# Antibody Fv variants against a TldD/E protein

The target is a metalloprotease TldD/E N-terminal domain-containing protein.

Target sequence: MRESPVSAARTAIGDHLRSLVYFTANGHDQIYLRSDLERGADVDRSAENERLGFPSMAAYGDSELGDYRFTVRAFSRGYVVRVIAGDRGAFATTDEMPISEFEEVATAIEKVLEEAR

Starting Fv, with heavy (H:) and light (L:) chains each numbered sequentially: VH: QVQLQQSGPRLVRPSQTLSLTCAISGDSDDDEIQFWSWIRQSPSRGLEWLGRTYYDDEWKNDYAVSVKSRITVNPDTSRNQFTLQLNSVTPEDTALYYCAREKPIGEYNFTKVFAYWGQGTLVTVSS VL: QSALTQPASVSGSPGQSITISCTGTSSDGRLSGFFNWYQQHPDKAPKVLLYETNQRPSGVSSRFSGSKSGNTASLTISGLQAEDQADYHCSSKPDLNTWVFGGGTKLTVL

Co-folded model of the target and the binder:
Amino acid sequence: MRESPVSAARTAIGDHLRSLVYFTANGHDQIYLRSDLERGADVDRSAENERLGFPSMAAYGDSELGDYRFTVRAFSRGYVVRVIAGDRGAFATTDEMPISEFEEVATAIEKVLEEAR
Amino acid sequence: QVQLQQSGPRLVRPSQTLSLTCAISGDSDDDEIQFWSWIRQSPSRGLEWLGRTYYDDEWKNDYAVSVKSRITVNPDTSRNQFTLQLNSVTPEDTALYYCAREKPIGEYNFTKVFAYWGQGTLVTVSS
Amino acid sequence: QSALTQPASVSGSPGQSITISCTGTSSDGRLSGFFNWYQQHPDKAPKVLLYETNQRPSGVSSRFSGSKSGNTASLTISGLQAEDQADYHCSSKPDLNTWVFGGGTKLTVL
Repeated sequence: MRESPVSAARTAIGDHLRSLVYFTANGHDQIYLRSDLERGADVDRSAENERLGFPSMAAYGDSELGDYRFTVRAFSRGYVVRVIAGDRGAFATTDEMPISEFEEVATAIEKVLEEAR
Repeated sequence: QVQLQQSGPRLVRPSQTLSLTCAISGDSDDDEIQFWSWIRQSPSRGLEWLGRTYYDDEWKNDYAVSVKSRITVNPDTSRNQFTLQLNSVTPEDTALYYCAREKPIGEYNFTKVFAYWGQGTLVTVSS
Repeated sequence: QSALTQPASVSGSPGQSITISCTGTSSDGRLSGFFNWYQQHPDKAPKVLLYETNQRPSGVSSRFSGSKSGNTASLTISGLQAEDQADYHCSSKPDLNTWVFGGGTKLTVL
């Protein structure tokens, strides 16, 4: 049996993963919440904010830095790692973790998004 | 093609347990976790999701807060069925009861919908 | 009471466009998430009409479209036809594992 994209992301990110949210311009769905956590009170606000990434990606279409990869937002108790691919996006919330691991987190989220292409 | 066939009594007295059975037939997708739900419908409350059962390494349940203290949904794998039990019913539990299968929709998306429904069973709770 | 509020009824004439609203209460915390829509003809079970707010399953006419603004989802039916006379239900997920439905809207085609 093939491992589901969410299960693969949980395995790749490990115990630091708190939640995973899938979104488009038209809404969102929380697709993972770590078992020790309660339903996030600010999921709607976070998803609305992360949907602003769609217009900002358009603004970087010809960037000298190349194609967009991912966004990290740092907070005092954790991080948001967001990936947008076309008209679909996902973000993970994490506990404190080393900066060196963010590229691996983003790659796991990319795999969640790339399944239907 | 999944088909759902319901059975059970249509009249239940207050304080008793409402019990319904949903028989499953046809093809299922072995690669998907299958979610088996009960939903009821009344003129005053519309559609109301009650709960579900599913297998993910073990049988698990999720229930609506409004009925959580009174509801049980159980699989019967030997008969390819699942059941609803709703304890301590009152006339407010009078409704048309459906079983339904919740499944992912679209290619590789995470959104689920109630794609297959039973025929419905009108259950009246009265003396 | 449902956490999702729909008008009890709407009506329109053949060929017109109509819109059915579905508003989540602000206390739910799920107001900006995806909305699904179901169509239900008399004596029949509901059928999926739209998912992820505005996506149509295979076989659903392009006359049905969806949108969302804030905590209100809208179902629009253009080119209204007699067969569109039915009940319409919105739904959303208040959390990872549970569902809510709106109270339903009866559409009458006059």

All structures and binding outcomes here are computed predictions, with no measurements behind them.

## CDR-H3 and CDR-L1

Candidate 1 makes the substitution H:F110→V in CDR-H3, where phenylalanine rests against target Y22, I31 and V112 (target residues carry no prefix). The variant's predicted grip is tighter than before. Valine keeps Y22 and I31, while H:E107 gains a backbone hydrogen bond to A116 and H:Y108 reaches E114. A smaller side chain may let the loop settle closer. This becomes the baseline.

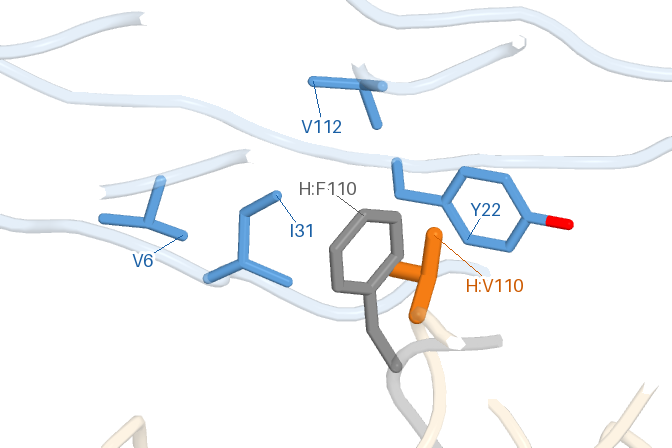
H:F110→V near Y22, I31 and V112, with the old side chain gray, the new orange and target residues blue. The close-ups each come from a single predicted structure, whose polar contacts are dashed; a bond that most other predictions lack is treated as absent in the text.

Candidate 2 pairs H:E107→Y with L:F34→S in CDR-L1. The glutamate bonds to A116 through its backbone; the phenylalanine covers Y22–T24 and N26–D29. Together, the substitutions badly hurt predicted binding. The model cannot place this variant reliably, so no contacts explain the loss.

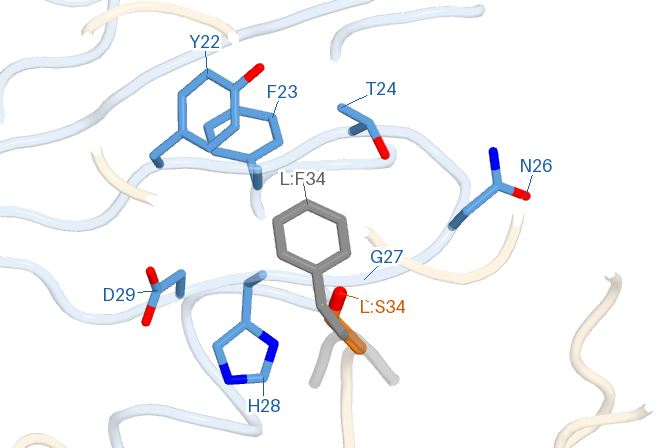
L:F34→S, overlaid on the earlier pose, near Y22–T24 and N26–D29.

## CDR-L3 and neighbouring loops

Candidate 3 combines L:L96→I and L:T98→S in CDR-L3. The leucine touches I31 and Y32; the threonine has no stable contact. For this pair, predicted binding is higher. Isoleucine spans Q30–L33 and serine grazes R39, although L:K93 loses its salt bridge to D29. Isoleucine's branching may suit this strand better. Both substitutions enter the baseline.

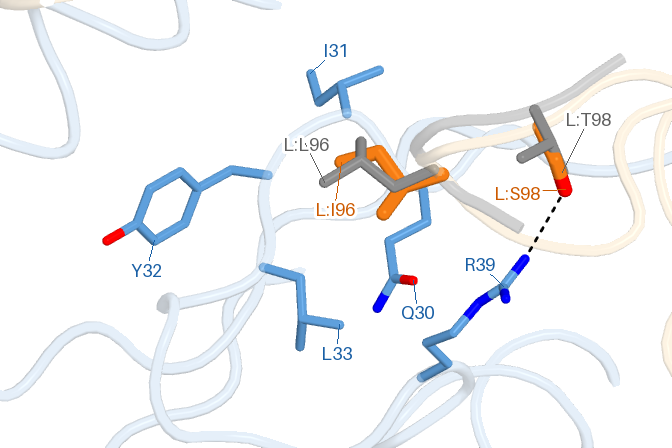
L:L96→I and L:T98→S beside Q30–L33 and R39.

Candidate 4 introduces H:N109→E, where asparagine lies against A116, and L:F35→V, at a position without lasting target contact. Modelled binding goes up. Glutamate keeps A116, valine stays off the target, and L:R30 gains a salt bridge to E48. The benefit may be indirect and cannot be assigned to either substitution. Both are carried forward.

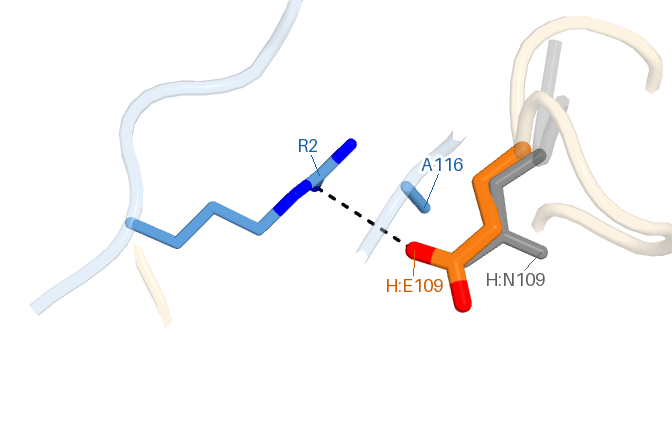
H:N109→E near R2 and A116.

Candidate 5 is the reversion L:S98→T, at a serine that now has no steady partner. Benchmarked against the baseline, it ranks about equally for predicted binding. Threonine finds no partner either, suggesting that L:I96 supplies candidate 3's gain. Serine stays.

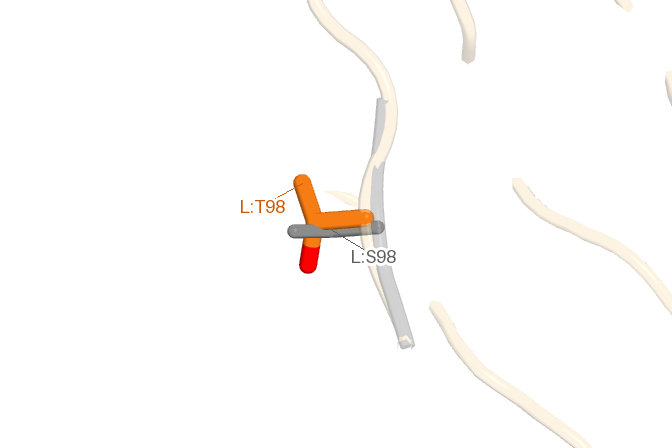
L:S98→T, with no target residue close enough to draw.

## The aromatic contacts

Candidate 6 joins H:Y108→F to L:N97→H. The tyrosine lies against R88 and L113–E115, while the asparagine makes no regular contact. What the pair produces is essentially unaltered predicted binding. Phenylalanine keeps the same partners and histidine brushes L33, so the tyrosine hydroxyl appears dispensable. Neither is adopted.

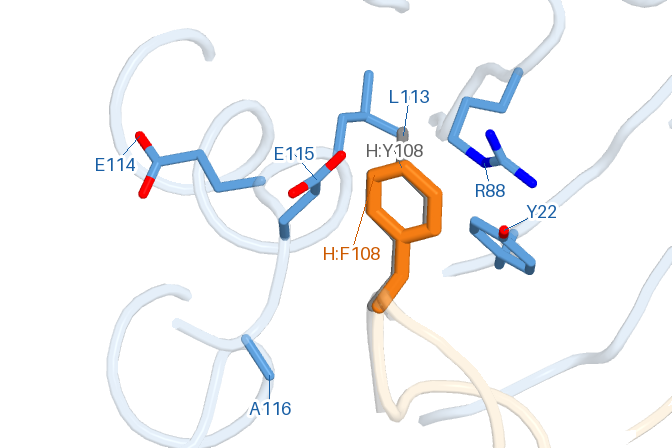
H:Y108→F near R88 and L113–A116.

Candidate 7 makes L:F34→I, replacing the ring that covers Y22–T24 and N26–D29. Its predicted grip is looser than the baseline's. Isoleucine preserves the backbone hydrogen bond to H28 but gives up F23, T24 and N26, and L:T53 loses its bond to N26. New contacts nearby apparently cannot replace the ring's broad, flat surface.

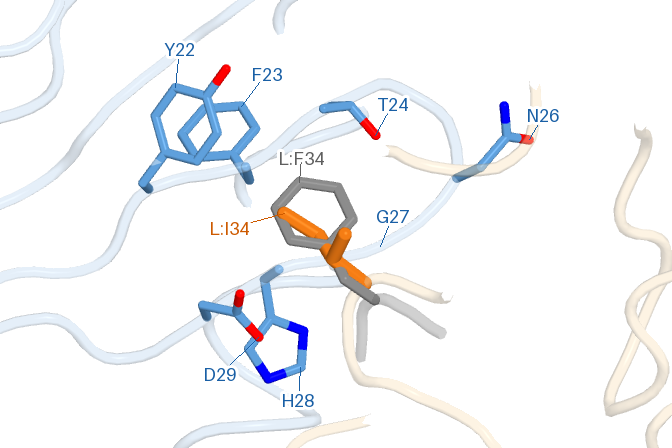
L:F34→I against Y22–T24 and N26–D29.

Candidate 8 carries H:Y108→P and L:G33→P. The tyrosine contacts R88 and L113–E115; the glycine skims N26–H28. Predicted binding hardly changes, and the baseline stands. H:P108 meets Y22, R88 and L113, and L:P33 meets H28. CDR-H3 loses contacts with V112 and A116, perhaps offset by a new hydrogen bond from the H:E107 backbone to R88.

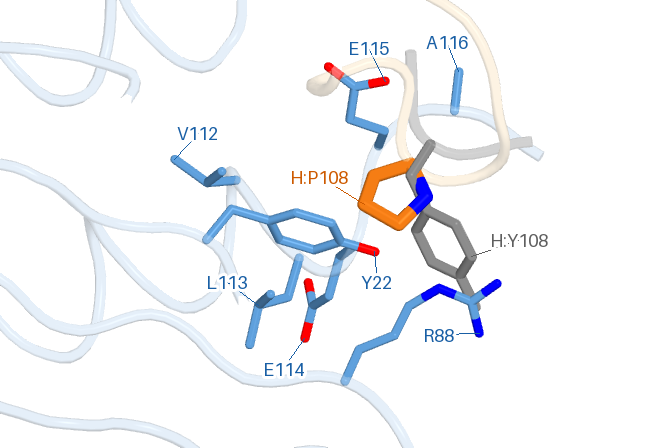
H:Y108→P near Y22, R88 and V112–A116.

Candidate 9 takes L:F34→S alone, removing the ring from Y22–T24 and N26–D29. For this substitution, computed binding is far lower. Serine hydrogen-bonds to H28 and D29, but the packing disappears, and CDR-H3 loses contacts with V112 and A116. Polar bonds seem a poor exchange for buried surface here, and this substitution could by itself account for candidate 2.

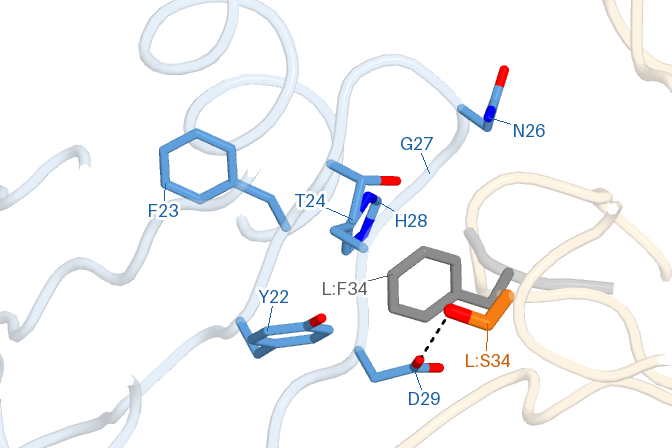
L:F34→S against Y22–T24 and N26–D29.

## CDR-L3 along Q30–L33 and R39

Candidate 10 is L:D95→Q, at an aspartate resting against R39. Predicted binding stays put, as does the baseline. Glutamine has no lasting contact, so the R39 interaction probably contributes little despite the opposite charges.

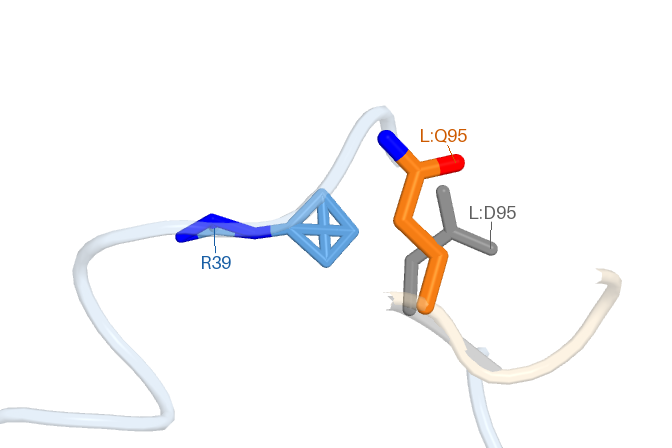
L:D95→Q beside R39.

Candidate 11 couples L:G33→L, where glycine skims N26–H28, with L:I96→V, where isoleucine spans Q30–L33. Against the baseline, it ranks about level for predicted binding and is not kept. Leucine leans on H28, and valine retains the whole Q30–L33 stretch. Branching near the backbone, common to valine and isoleucine, may matter more than length.

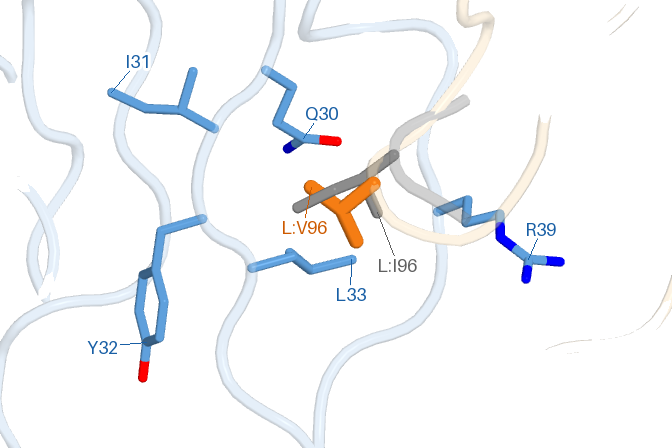
L:I96→V beside Q30–L33 and R39.

## Around R88, E48 and the target's C-terminus

Candidate 12 combines H:Y108→S and L:R30→Y. The tyrosine contacts R88 and L113–E115, and the arginine pairs with E48. The result is weaker predicted binding. Serine only grazes Y22 and V112, L:Y30 finds no steady partner, and R88 trades its salt bridge with L:E52 for one with H:E107. Lost packing, lost charge pairing or both could be responsible.

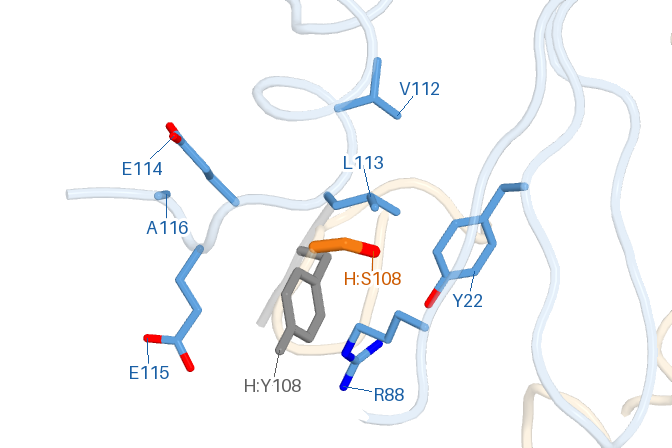
H:Y108→S near Y22, R88 and V112–A116.

Candidate 13 makes H:I33→L, at a CDR-H1 position without stable contact, and H:E107→V, where glutamate bonds to the A116 backbone and sits near the like-charged E115. The predicted grip is about the same as before. Leucine stays off the target; valine touches E115 and keeps the backbone bond. The charge repulsion therefore seems minor. Neither is retained.

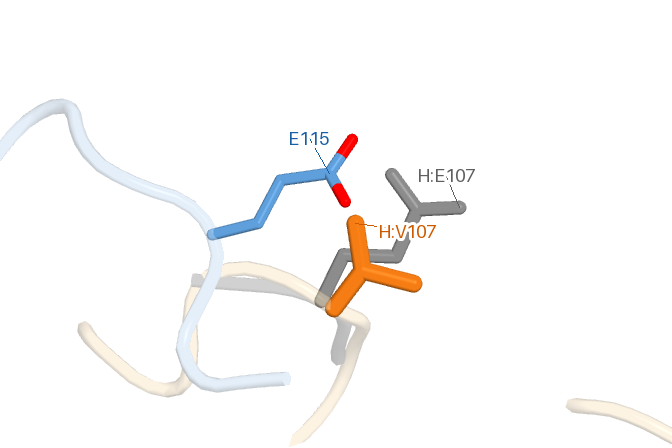
H:E107→V beside E115.

Candidate 14 pairs H:Y108→F with L:S32→L. The tyrosine meets R88 and L113–E115; the serine touches D44 and E48 and makes backbone hydrogen bonds to H28 and R51. The pair does not appreciably change modelled binding, so the baseline holds. Phenylalanine keeps its partners, while leucine keeps only H28 and D44, suggesting that the serine's other contacts are expendable.

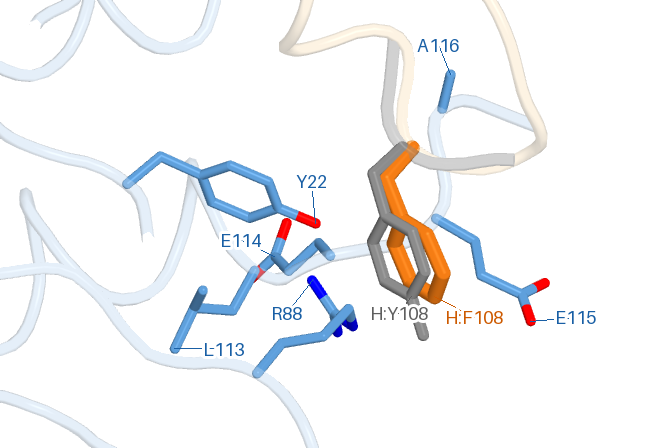
H:Y108→F near Y22, R88 and L113–A116.

## CDR-L2 and CDR-L1 around H28

Candidate 15 carries L:E52→F in CDR-L2 and the reversion L:I96→L. The glutamate forms a salt bridge with R88, and the isoleucine spans Q30–L33. For this pair, predicted binding is much lower. The pose shifts: phenylalanine lands on Y22, T24, G27 and H28, leucine holds only I31 and Y32, and CDR-H3 loses contacts with L113 and A116. Both the missing bridge and the reduced strand coverage may contribute.

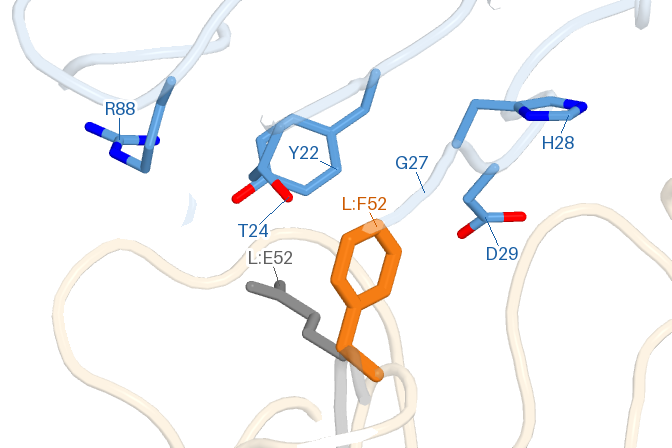
L:E52→F near Y22, T24, G27–D29 and R88.

Candidate 16 makes L:G33→Q and L:F34→R, where glycine skims N26–H28 and the ring covers Y22–T24 and N26–D29. Predicted binding goes down sharply. No reliable pose emerges, so new contacts are unknown. Losing the ring is a plausible cause, given candidates 7 and 9, though glutamine's share is not isolated.

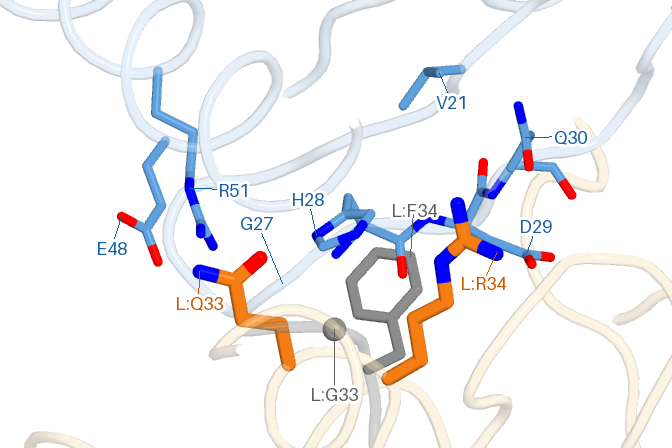
L:G33→Q and L:F34→R, overlaid on the earlier pose, near G27–Q30, E48 and R51.

Candidate 17 is L:S32→L alone, at the serine contacting H28, D44, E48 and R51. Benchmarked against the baseline, it ranks about equally for predicted binding and is not adopted. Leucine keeps H28 and D44, H:T111 gains Y22 and D29, and L:K68 no longer sits near the like-charged R51. Small gains and losses may cancel.

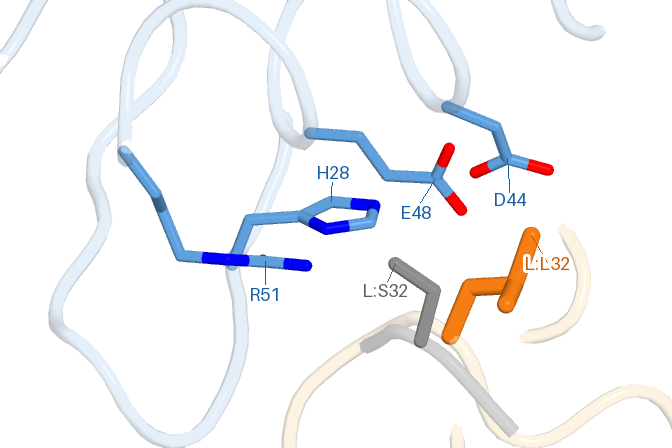
L:S32→L near H28, D44, E48 and R51.

## The whole interface

The best design is candidate 4, carrying H:F110→V, H:N109→E, L:F35→V, L:L96→I and L:T98→S. Its predicted binding is far better than the starting design's.

Final sequence: VH: QVQLQQSGPRLVRPSQTLSLTCAISGDSDDDEIQFWSWIRQSPSRGLEWLGRTYYDDEWKNDYAVSVKSRITVNPDTSRNQFTLQLNSVTPEDTALYYCAREKPIGEYEVTKVFAYWGQGTLVTVSS VL: QSALTQPASVSGSPGQSITISCTGTSSDGRLSGFVNWYQQHPDKAPKVLLYETNQRPSGVSSRFSGSKSGNTASLTISGLQAEDQADYHCSSKPDINSWVFGGGTKLTVL

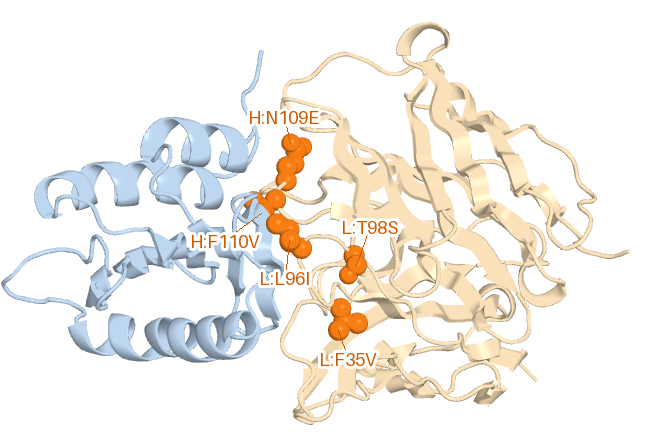
The final complex, with the target pale blue, the binder pale orange and substituted side chains as orange spheres.

Above all, the predictions favor phenylalanine at L:34, spread across Y22–T24 and N26–D29. They also favor compact, β-branched hydrophobic residues: valine at H:110 against Y22, I31 and V112, and isoleucine or valine at L:96 along Q30–L33. H:108 appears to need packing against R88 and L113, which tyrosine, phenylalanine and proline all provide.

The salt bridges from L:R30 to E48 and from L:E52 to R88 look worth keeping, although each residue is replaced only alongside another substitution. H:107, L:32, L:95 and L:98 each tolerate at least one alternative. The predictions argue most clearly against aliphatic or small polar residues at L:34 and, less certainly, against arginine there, serine at H:108 and a bulky ring at L:52.